The target is a type II toxin-antitoxin system mRNA interferase toxin of the RelE/StbE family, from Bacteria candidate phyla.

Target sequence: MEIIYTSKFRREYKRLPDKIKSIAEQNEKVFRDNPFNPALDTHKLHGRLKEFWSFSIGYKYRIIFEFANKDTAYFHSTGNHDIYQ

Starting antibody Fv, numbered sequentially along each chain: VH: QVQLVQSGAEVKKPGASVKVSCKASGYTFTDYFINWMRQAPGQGLEWMGWIHVVMEYTTYADKFQGRVTFTLDTSISTAYMELSRLRSDDTAVYYCARMPAMPGQYYIDKWGQGTLVTVSS VL: DVVMTQSPLSLPVTLGQPASISCRSSQSLLSSIGITRLHWYLQKPGQSPQLLIYLVSNRGWGVPDRFSGSGSGTDFTLKISRVEAEDVGVYYCMQYVHLPPTFGQGTKLEIK

Predicted complex (target, then binder):
């Protein structure tokens, strides 16, 4: 799985607590191997974000992403669960 | 009524392939994953993998990697499992089963009736 | 792979008496979002498996309230308060936290 990071994602990632960054690095490795690994809790979003997906990076924090194809994903946003609002 | 109806029993020789169908009805096919399991005679259950119905992304158990393929035909709400290079220890009942695509839950809630595949020379 | 160990493997029970089945996992089944993905299935003779309990303690659709599940971490229990003839079959615990998902060996419940 190839991952392409947007500028928005890179800025938001920098603001994550260090504990969350550590989990995000671990979960990104899991995601690269299998984006639907149950440990990630990957699911499709609804409403205005219906073309996007998210997976867990611990506690209430998630990464919002989209599939470009089976082998490539764009990471768009990250933060606590309230970023869906 | 929610149903997963599988194709009939098959008898195969070692080295052959088998393709089992699983036709879904009574629910929205795209709201679920399809899991595949097998059960050798007198044995317990073994997970073979799953397919995400929307993305068609597959996960195969390592034991079956390179021999098994999961496919879909969403126009007729049908999933397929093909197992190649069959050996006698592939003799088992093969099950399809659905799993809701619900956040955080990951449990199988409905199973097909099973398909006996017998591999003998 | 996560090993799921059931006990006992054979469970003869007198009709109307309670039964208890243990399931132990080689790793914690608490997921990263705080949900424990441990499930129980019953395979009646000649049938495919059916859902009994999901997420440790929730009864599946139409499952009688004489069935209950409990546990946390690595140790889980299925209880039947009063065994009926229709409860005969093989009971499996299943984890869906770690890939690959794995089943216990099965517990064969029989009326003695």
């Amino acid at each position: 799985m190839e991952i392409i990071y947007t500028s928005k994602f890179r800025r938001e990632y920098k603001r994550l607590p260090d504990k969350i960054k550590s989990i995000a690095e671990q979960n990104e490795k899991v995601f690269r191997d299998n984006p639907f690994n149950p440990a990630l809790d990957t699911h499709k979003l609804h409403g205005r974000l219906k073309e996007f997906w998210s997976f867990s990076i611990g506690y209430k924090y998630r990464i919002i992403f989209e599939f470009a194809n089976k082998d490539t994903a764009y990471f768009h946003s990250t933060g606590n669960h309230d970023i869906y609002q | 009524q929610v149903q997963l109806v599988q194709s009939g029993a098959e008898v195969k020789k070692p080295g052959a392939s088998v393709k089992v169908s699983c036709k879904a009805s009574g629910y929205t096919f795209t709201d679920y994953f399809i899991n595949w399991m097998r059960q050798a005679p007198g044995q317990g259950l073994e997970w073979m993998g799953w397919i995400h119905v929307v993305m068609e992304y597959t996960t195969y158990a390592d034991k079956f990697q390179g021999r098994v393929t999961f496919t879909l035909d969403t126009s007729i709400s049908t999933a397929y499992m093909e197992l190649s290079r069959l050996r006698s220890d592939d003799t088992a009942v093969y099950y399809c089963a659905r799993m809701p695509a619900m956040p955080g839950q990951y449990y199988i809630d409905k199973w097909g009736q099973g398909t006996l595949v017998t591999v003998s020379s | 792979d996560v090993v799921m160990t059931q006990s006992p493997l054979s469970l003869p029970v007198t009709l109307g008496q309670p039964a208890s089945i243990s399931c132990r996992s080689s790793q914690s089944l608490l997921s990263s979002i705080g949900i424990t993905r441990l499930h129980w299935y019953l395979q009646k003779p000649g049938q495919s498996p059916q859902l009994l309990i999901y997420l440790v303690s929730n009864r599946g659709w139409g499952v009688p309230d004489r069935f209950s599940g409990s546990g946390s971490g690595t140790d889980f229990t299925l209880k039947i308060s009063r065994v009926e003839a229709e409860d005969v079959g093989v009971y499996y615990c299943m984890q869906y936290v770690h890939l690959p998902p794995t089943f216990g060996q099965g517990t064969k419940l029989e009326i003695k």

Nothing here was measured in an assay: all structures and effects on binding are a model's predictions.

## Light S32G

What does light S32G do in CDR-L1?

Computed binding stays about level, so the starting design is kept. The serine hydrogen-bonds to the backbone of target A39. Glycine has no hydroxyl to offer, but the model cannot place this variant reliably, so its contacts are unknown.

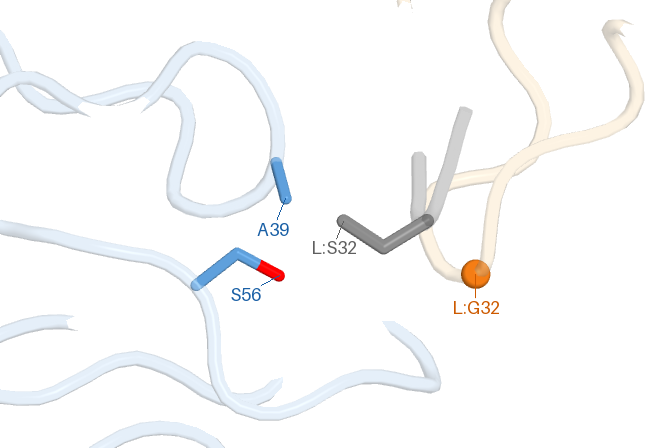
Light S32G, with the old side chain in gray, the new residue in orange, and target A39 and S56 in blue. Dashes in these pictures mark polar contacts in a single prediction; the text follows the consensus of the predictions, so the two can differ.

## Heavy M102G

How does heavy M102G fare in CDR-H3?

It comes out ahead in the prediction and becomes the best design so far. The methionine has no consistent target contact, and the glycine only grazes target H43. Heavy Y106 gains a hydrogen bond to the backbone of target F36, while light S32 loses its bond to target A39. Glycine's flexibility may let the loop settle more favorably.

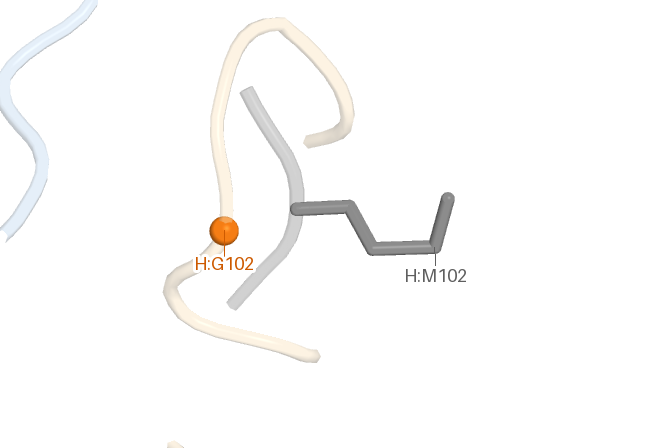
Heavy M102G, with no target residue near enough to be drawn.

## Heavy H52W and light R37W

What happens with heavy H52W/light R37W, in CDR-H2 and CDR-L1?

Computed binding drops sharply, and neither substitution is kept. Beforehand, heavy H52 rests against target F36 and W53, while light R37 touches target P38, hydrogen-bonds to its backbone and forms a salt bridge with target D41. The variant has no dependable modelled arrangement. The bulky tryptophans may crowd the interface, but their effects cannot be separated.

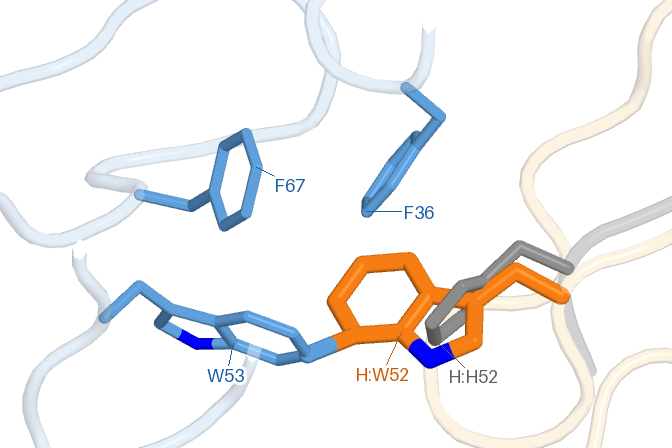
Heavy H52W with target F36, W53 and F67.

## Heavy M55A

What comes of shortening a CDR-H2 side chain with heavy M55A?

The substitution is predicted to stabilize the complex greatly, and it is carried forward. Methionine lies against target F36, W53 and F67, whereas alanine keeps F36 and W53 but no longer reaches F67. A methyl group may fit this aromatic patch more comfortably, without the cost of immobilizing a long, flexible chain.

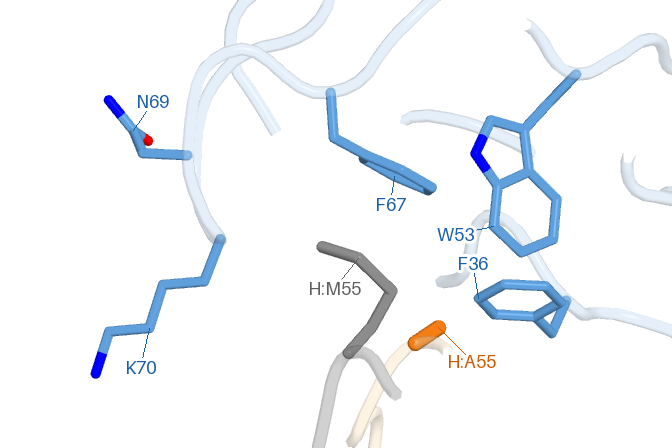
Heavy M55A with target F36, W53, F67, N69 and K70.

## Heavy G104D

How does the complex respond to heavy G104D in CDR-H3?

The variant is less likely to bind, by the model, so glycine stays. Its backbone hydrogen-bonds to target D41, which the aspartate merely brushes. Losing that bond and bringing like charges together probably both count against the substitution.

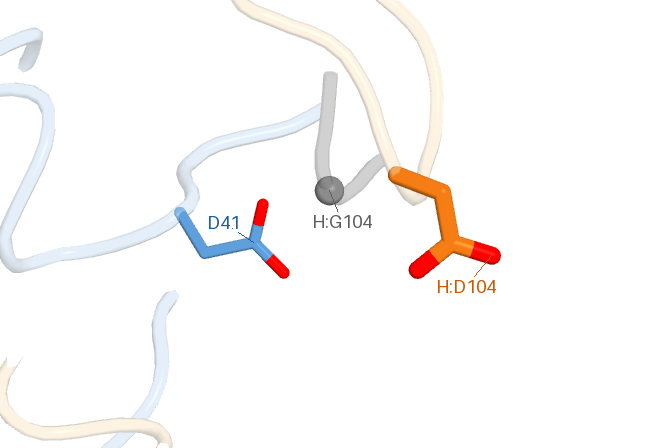
Heavy G104D with target D41.

## Light Y96M

Does light Y96M in CDR-L3 make a difference?

The prediction is about unchanged, and the substitution is not adopted. Tyrosine sits against target P38, while methionine hardly reaches it. Light L99 picks up contact with target N34, which may compensate, or the ring may simply contribute little.

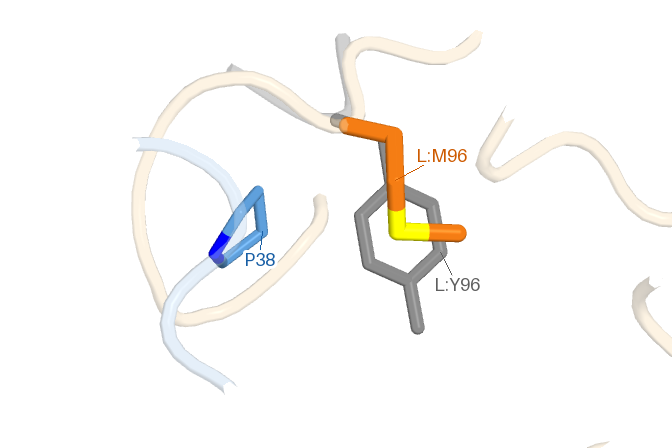
Light Y96M with target P38.

## Light I33F

What does an aromatic ring do in CDR-L1, with light I33F?

Computed binding goes down, and isoleucine remains. Both side chains meet target D41. Phenylalanine also reaches target S56, and light S32 gains a backbone-to-backbone hydrogen bond with target Y59. These added contacts do not explain the decline.

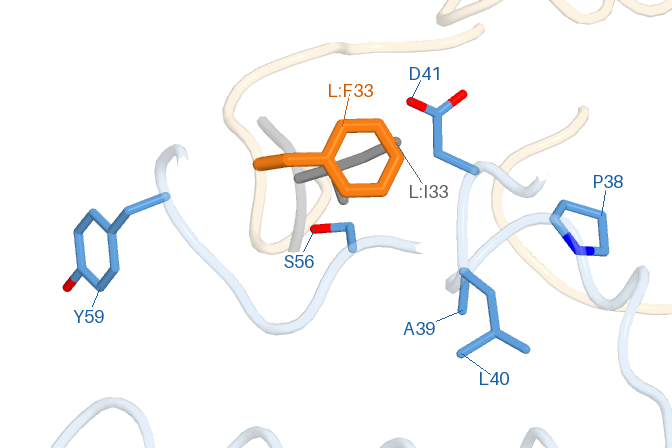
Light I33F with target residues including D41, S56 and Y59.

## Heavy Y106T

Where does heavy Y106T, in CDR-H3, leave the design?

It comes out behind the best design so far in the prediction and is dropped. Tyrosine leans on target P38 and hydrogen-bonds to the backbone of target F36. Threonine, probably too short, makes no lasting contact, and heavy Y57 also loses touch with target N34.

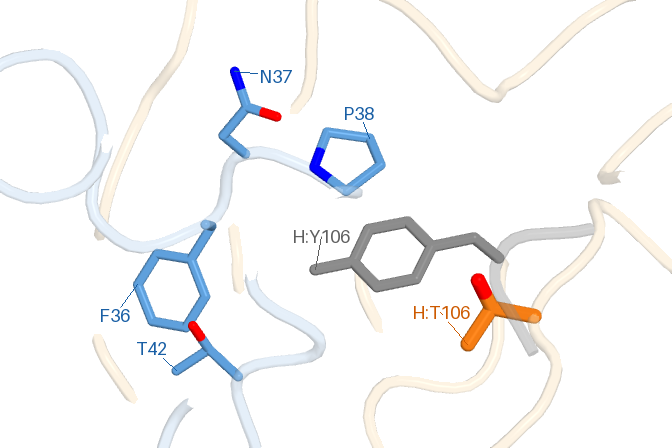
Heavy Y106T with target F36, N37, P38 and T42.

## Light L99Y

What is the effect of light L99Y in CDR-L3?

It is predicted to destabilize the complex severely, so leucine is retained. Leucine nestles against target N37 and P38. A longer, rigid tyrosine may not fit there, although the variant's modelled structure is too uncertain to show this.

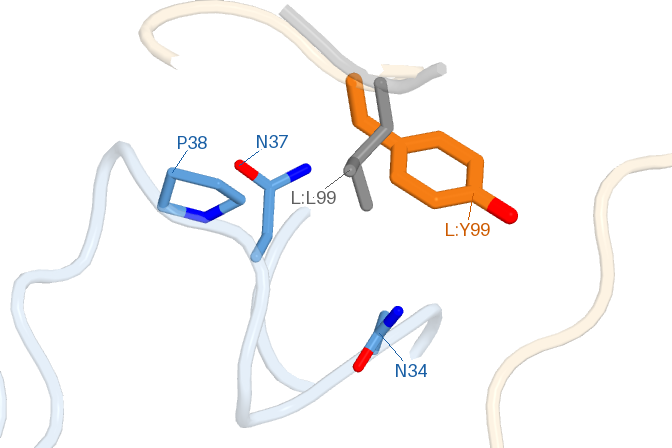
Light L99Y with target N34, N37 and P38.

## Light R37S

What if light R37S removes a positive charge from CDR-L1?

Computed binding holds roughly steady, and the best design so far stands. Serine keeps none of arginine's interactions with target P38 and D41, so contacts alone do not account for the result. The salt bridge may earn little more than it costs to pull the charges out of water. Its loss alone thus seems an unlikely explanation for heavy H52W/light R37W.

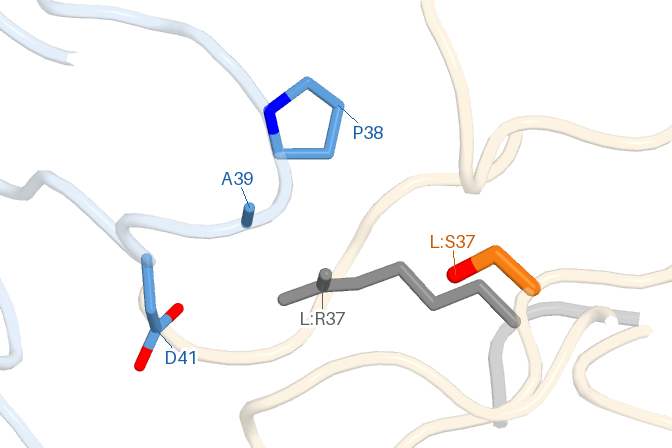
Light R37S with target P38, A39 and D41.

## Heavy H52F

How does heavy H52F, an exchange of rings in CDR-H2, turn out?

By the model, this variant is far less likely to bind, and it is set aside. Phenylalanine meets target F36 and W53 as histidine does. Heavy A55 loses contact with target W53, while heavy Y106 gains a hydrogen bond to the backbone of target T42. The position may need histidine's smaller size or polarity, which would also fit the tryptophan variant.

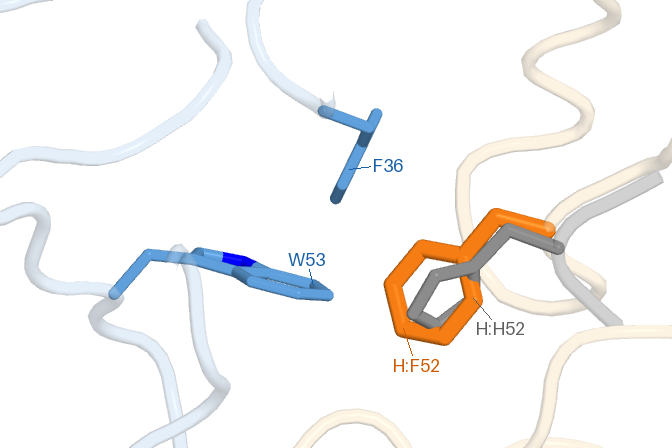
Heavy H52F with target F36 and W53.

## Heavy Y106S

What about a small polar residue in CDR-H3, with heavy Y106S?

Computed binding falls steeply, so the substitution is discarded. Tyrosine's contacts with target P38 and the F36 backbone vanish, and serine finds no stable partner. A hydroxyl apparently does little without the ring that carries it to the target.

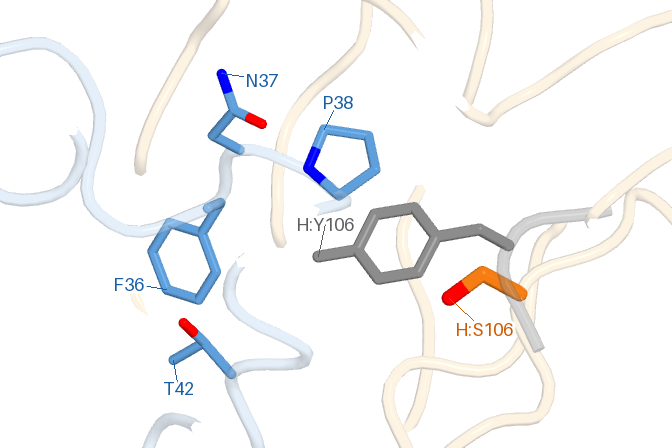
Heavy Y106S with target F36, N37, P38 and T42.

## Heavy Y106I

And a hydrophobic residue at the same position, with heavy Y106I?

This variant lands far behind in the prediction and is not kept. Isoleucine's side chain cannot hydrogen-bond to target F36, nor does it take over the contact with target P38. Hydrophobicity alone seems insufficient.

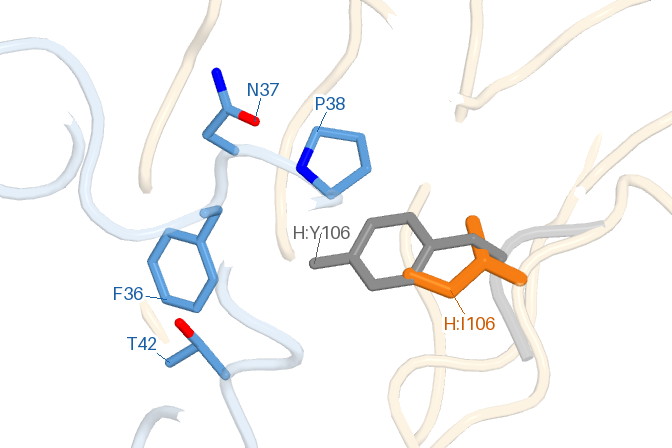
Heavy Y106I with target F36, N37, P38 and T42.

## Heavy Y106H

How does a polar ring compare, with heavy Y106H?

The model predicts a strongly destabilized complex, and tyrosine stays. Histidine only skims target T42, giving up the interactions with target F36 and P38. Although aromatic and able to hydrogen-bond, it probably lacks tyrosine's reach.

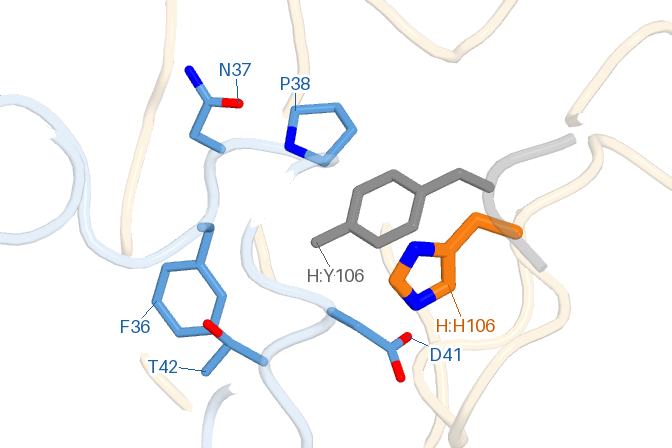
Heavy Y106H with target F36, N37, P38, D41 and T42.

## Heavy T59N and light S32Y

What follows from heavy T59N/light S32Y, in CDR-H2 and CDR-L1?

Computed binding goes down by a wide margin, and both are dropped. Heavy T59 hydrogen-bonds to target N34, which asparagine scarcely meets. Light S32 only grazes target A39 and Y59, whereas tyrosine lies against target I23 and G58 and hydrogen-bonds to target N27. Heavy Y57 trades target N34 for contact with target M1 and a hydrogen bond to the backbone of target K70. The antibody may have shifted unfavorably, but neither substitution can be singled out.

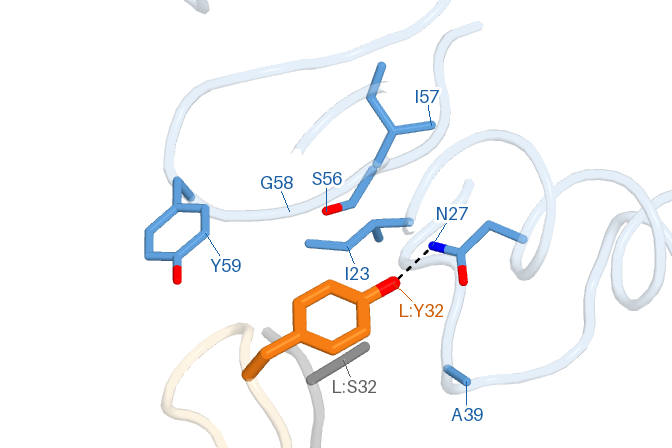
Light S32Y with target residues including I23, N27, A39, G58 and Y59.

## Heavy A101Y

What does heavy A101Y bring to CDR-H3?

It makes binding much less likely, by the model, so alanine remains. Alanine lightly touches target T42 and H43, and tyrosine does no more with target H43 and K44. Such faint contacts leave the large effect unexplained, though the ring might distort the loop.

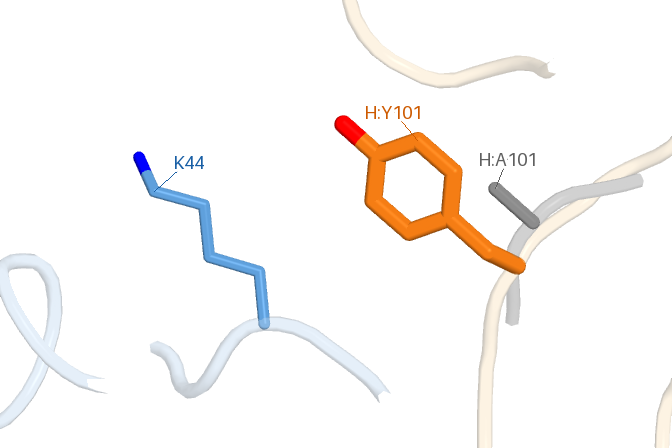
Heavy A101Y with target K44.

## Light Y96V and V97S

How does light Y96V/V97S play out in CDR-L3?

The pair comes out ahead in the prediction and is carried forward. At light 96, close contact with target P38 becomes marginal, while light 97 brushes target P38 and A39 both before and after. Heavy Y106 gains a hydrogen bond to the backbone of target T42, light L99 reaches target N34, and heavy W50 leaves target F36. Smaller side chains may let neighboring residues settle better, but the credit belongs to the pair.

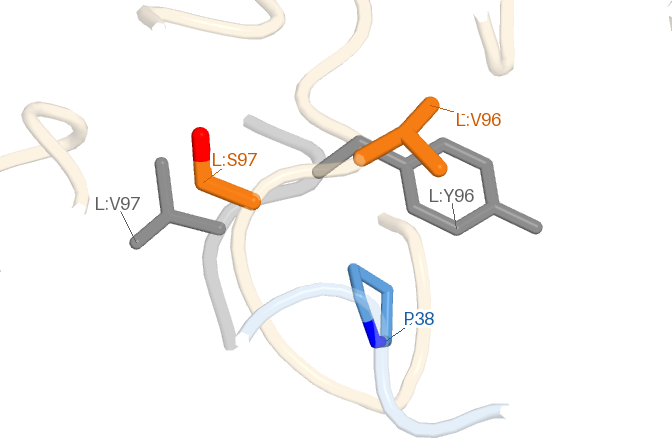
Light Y96V/V97S with target P38.

## The resulting design

Which variant leads overall?

The one combining heavy M55A/M102G with light Y96V/V97S finishes far ahead of the start in predicted binding, with a confidently modelled interface.

Its sequence is: VH: QVQLVQSGAEVKKPGASVKVSCKASGYTFTDYFINWMRQAPGQGLEWMGWIHVVAEYTTYADKFQGRVTFTLDTSISTAYMELSRLRSDDTAVYYCARMPAGPGQYYIDKWGQGTLVTVSS VL: DVVMTQSPLSLPVTLGQPASISCRSSQSLLSSIGITRLHWYLQKPGQSPQLLIYLVSNRGWGVPDRFSGSGSGTDFTLKISRVEAEDVGVYYCMQVSHLPPTFGQGTKLEIK

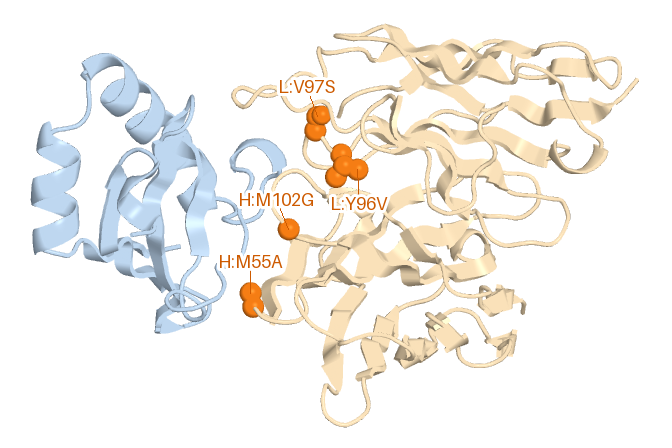
The whole final complex, with the target in pale blue, the binder in pale orange, and side chains that differ from the start as orange spheres.

## What the target wants

What do the predictions favor in a binder?

They favor a close fit around the target stretch from N34 to K44, together with target W53. Heavy F33, H52, A55 and Y57 surround target F36, and heavy H52, V54 and A55 cover target W53. Here the model prefers histidine to a larger ring at heavy 52, and alanine to methionine at heavy 55.

Against target P38, it favors leucine at light 99 and tyrosine at heavy 106, whose ring meets the proline while the residue hydrogen-bonds to the target backbone. Glycine suits heavy 102 and also heavy 104, where the backbone bonds to target D41. Heavy T59 supplies a hydrogen bond to target N34, and valine and serine are favored together at light 96 and 97. The salt bridge from light R37 to target D41 appears dispensable.

The predictions argue against aspartate at heavy 104, shorter replacements for heavy Y106, and aromatic bulk at heavy 101, light 33 or light 99. Against this target, trimming selected side chains does more for computed binding than enlarging them to reach new contacts.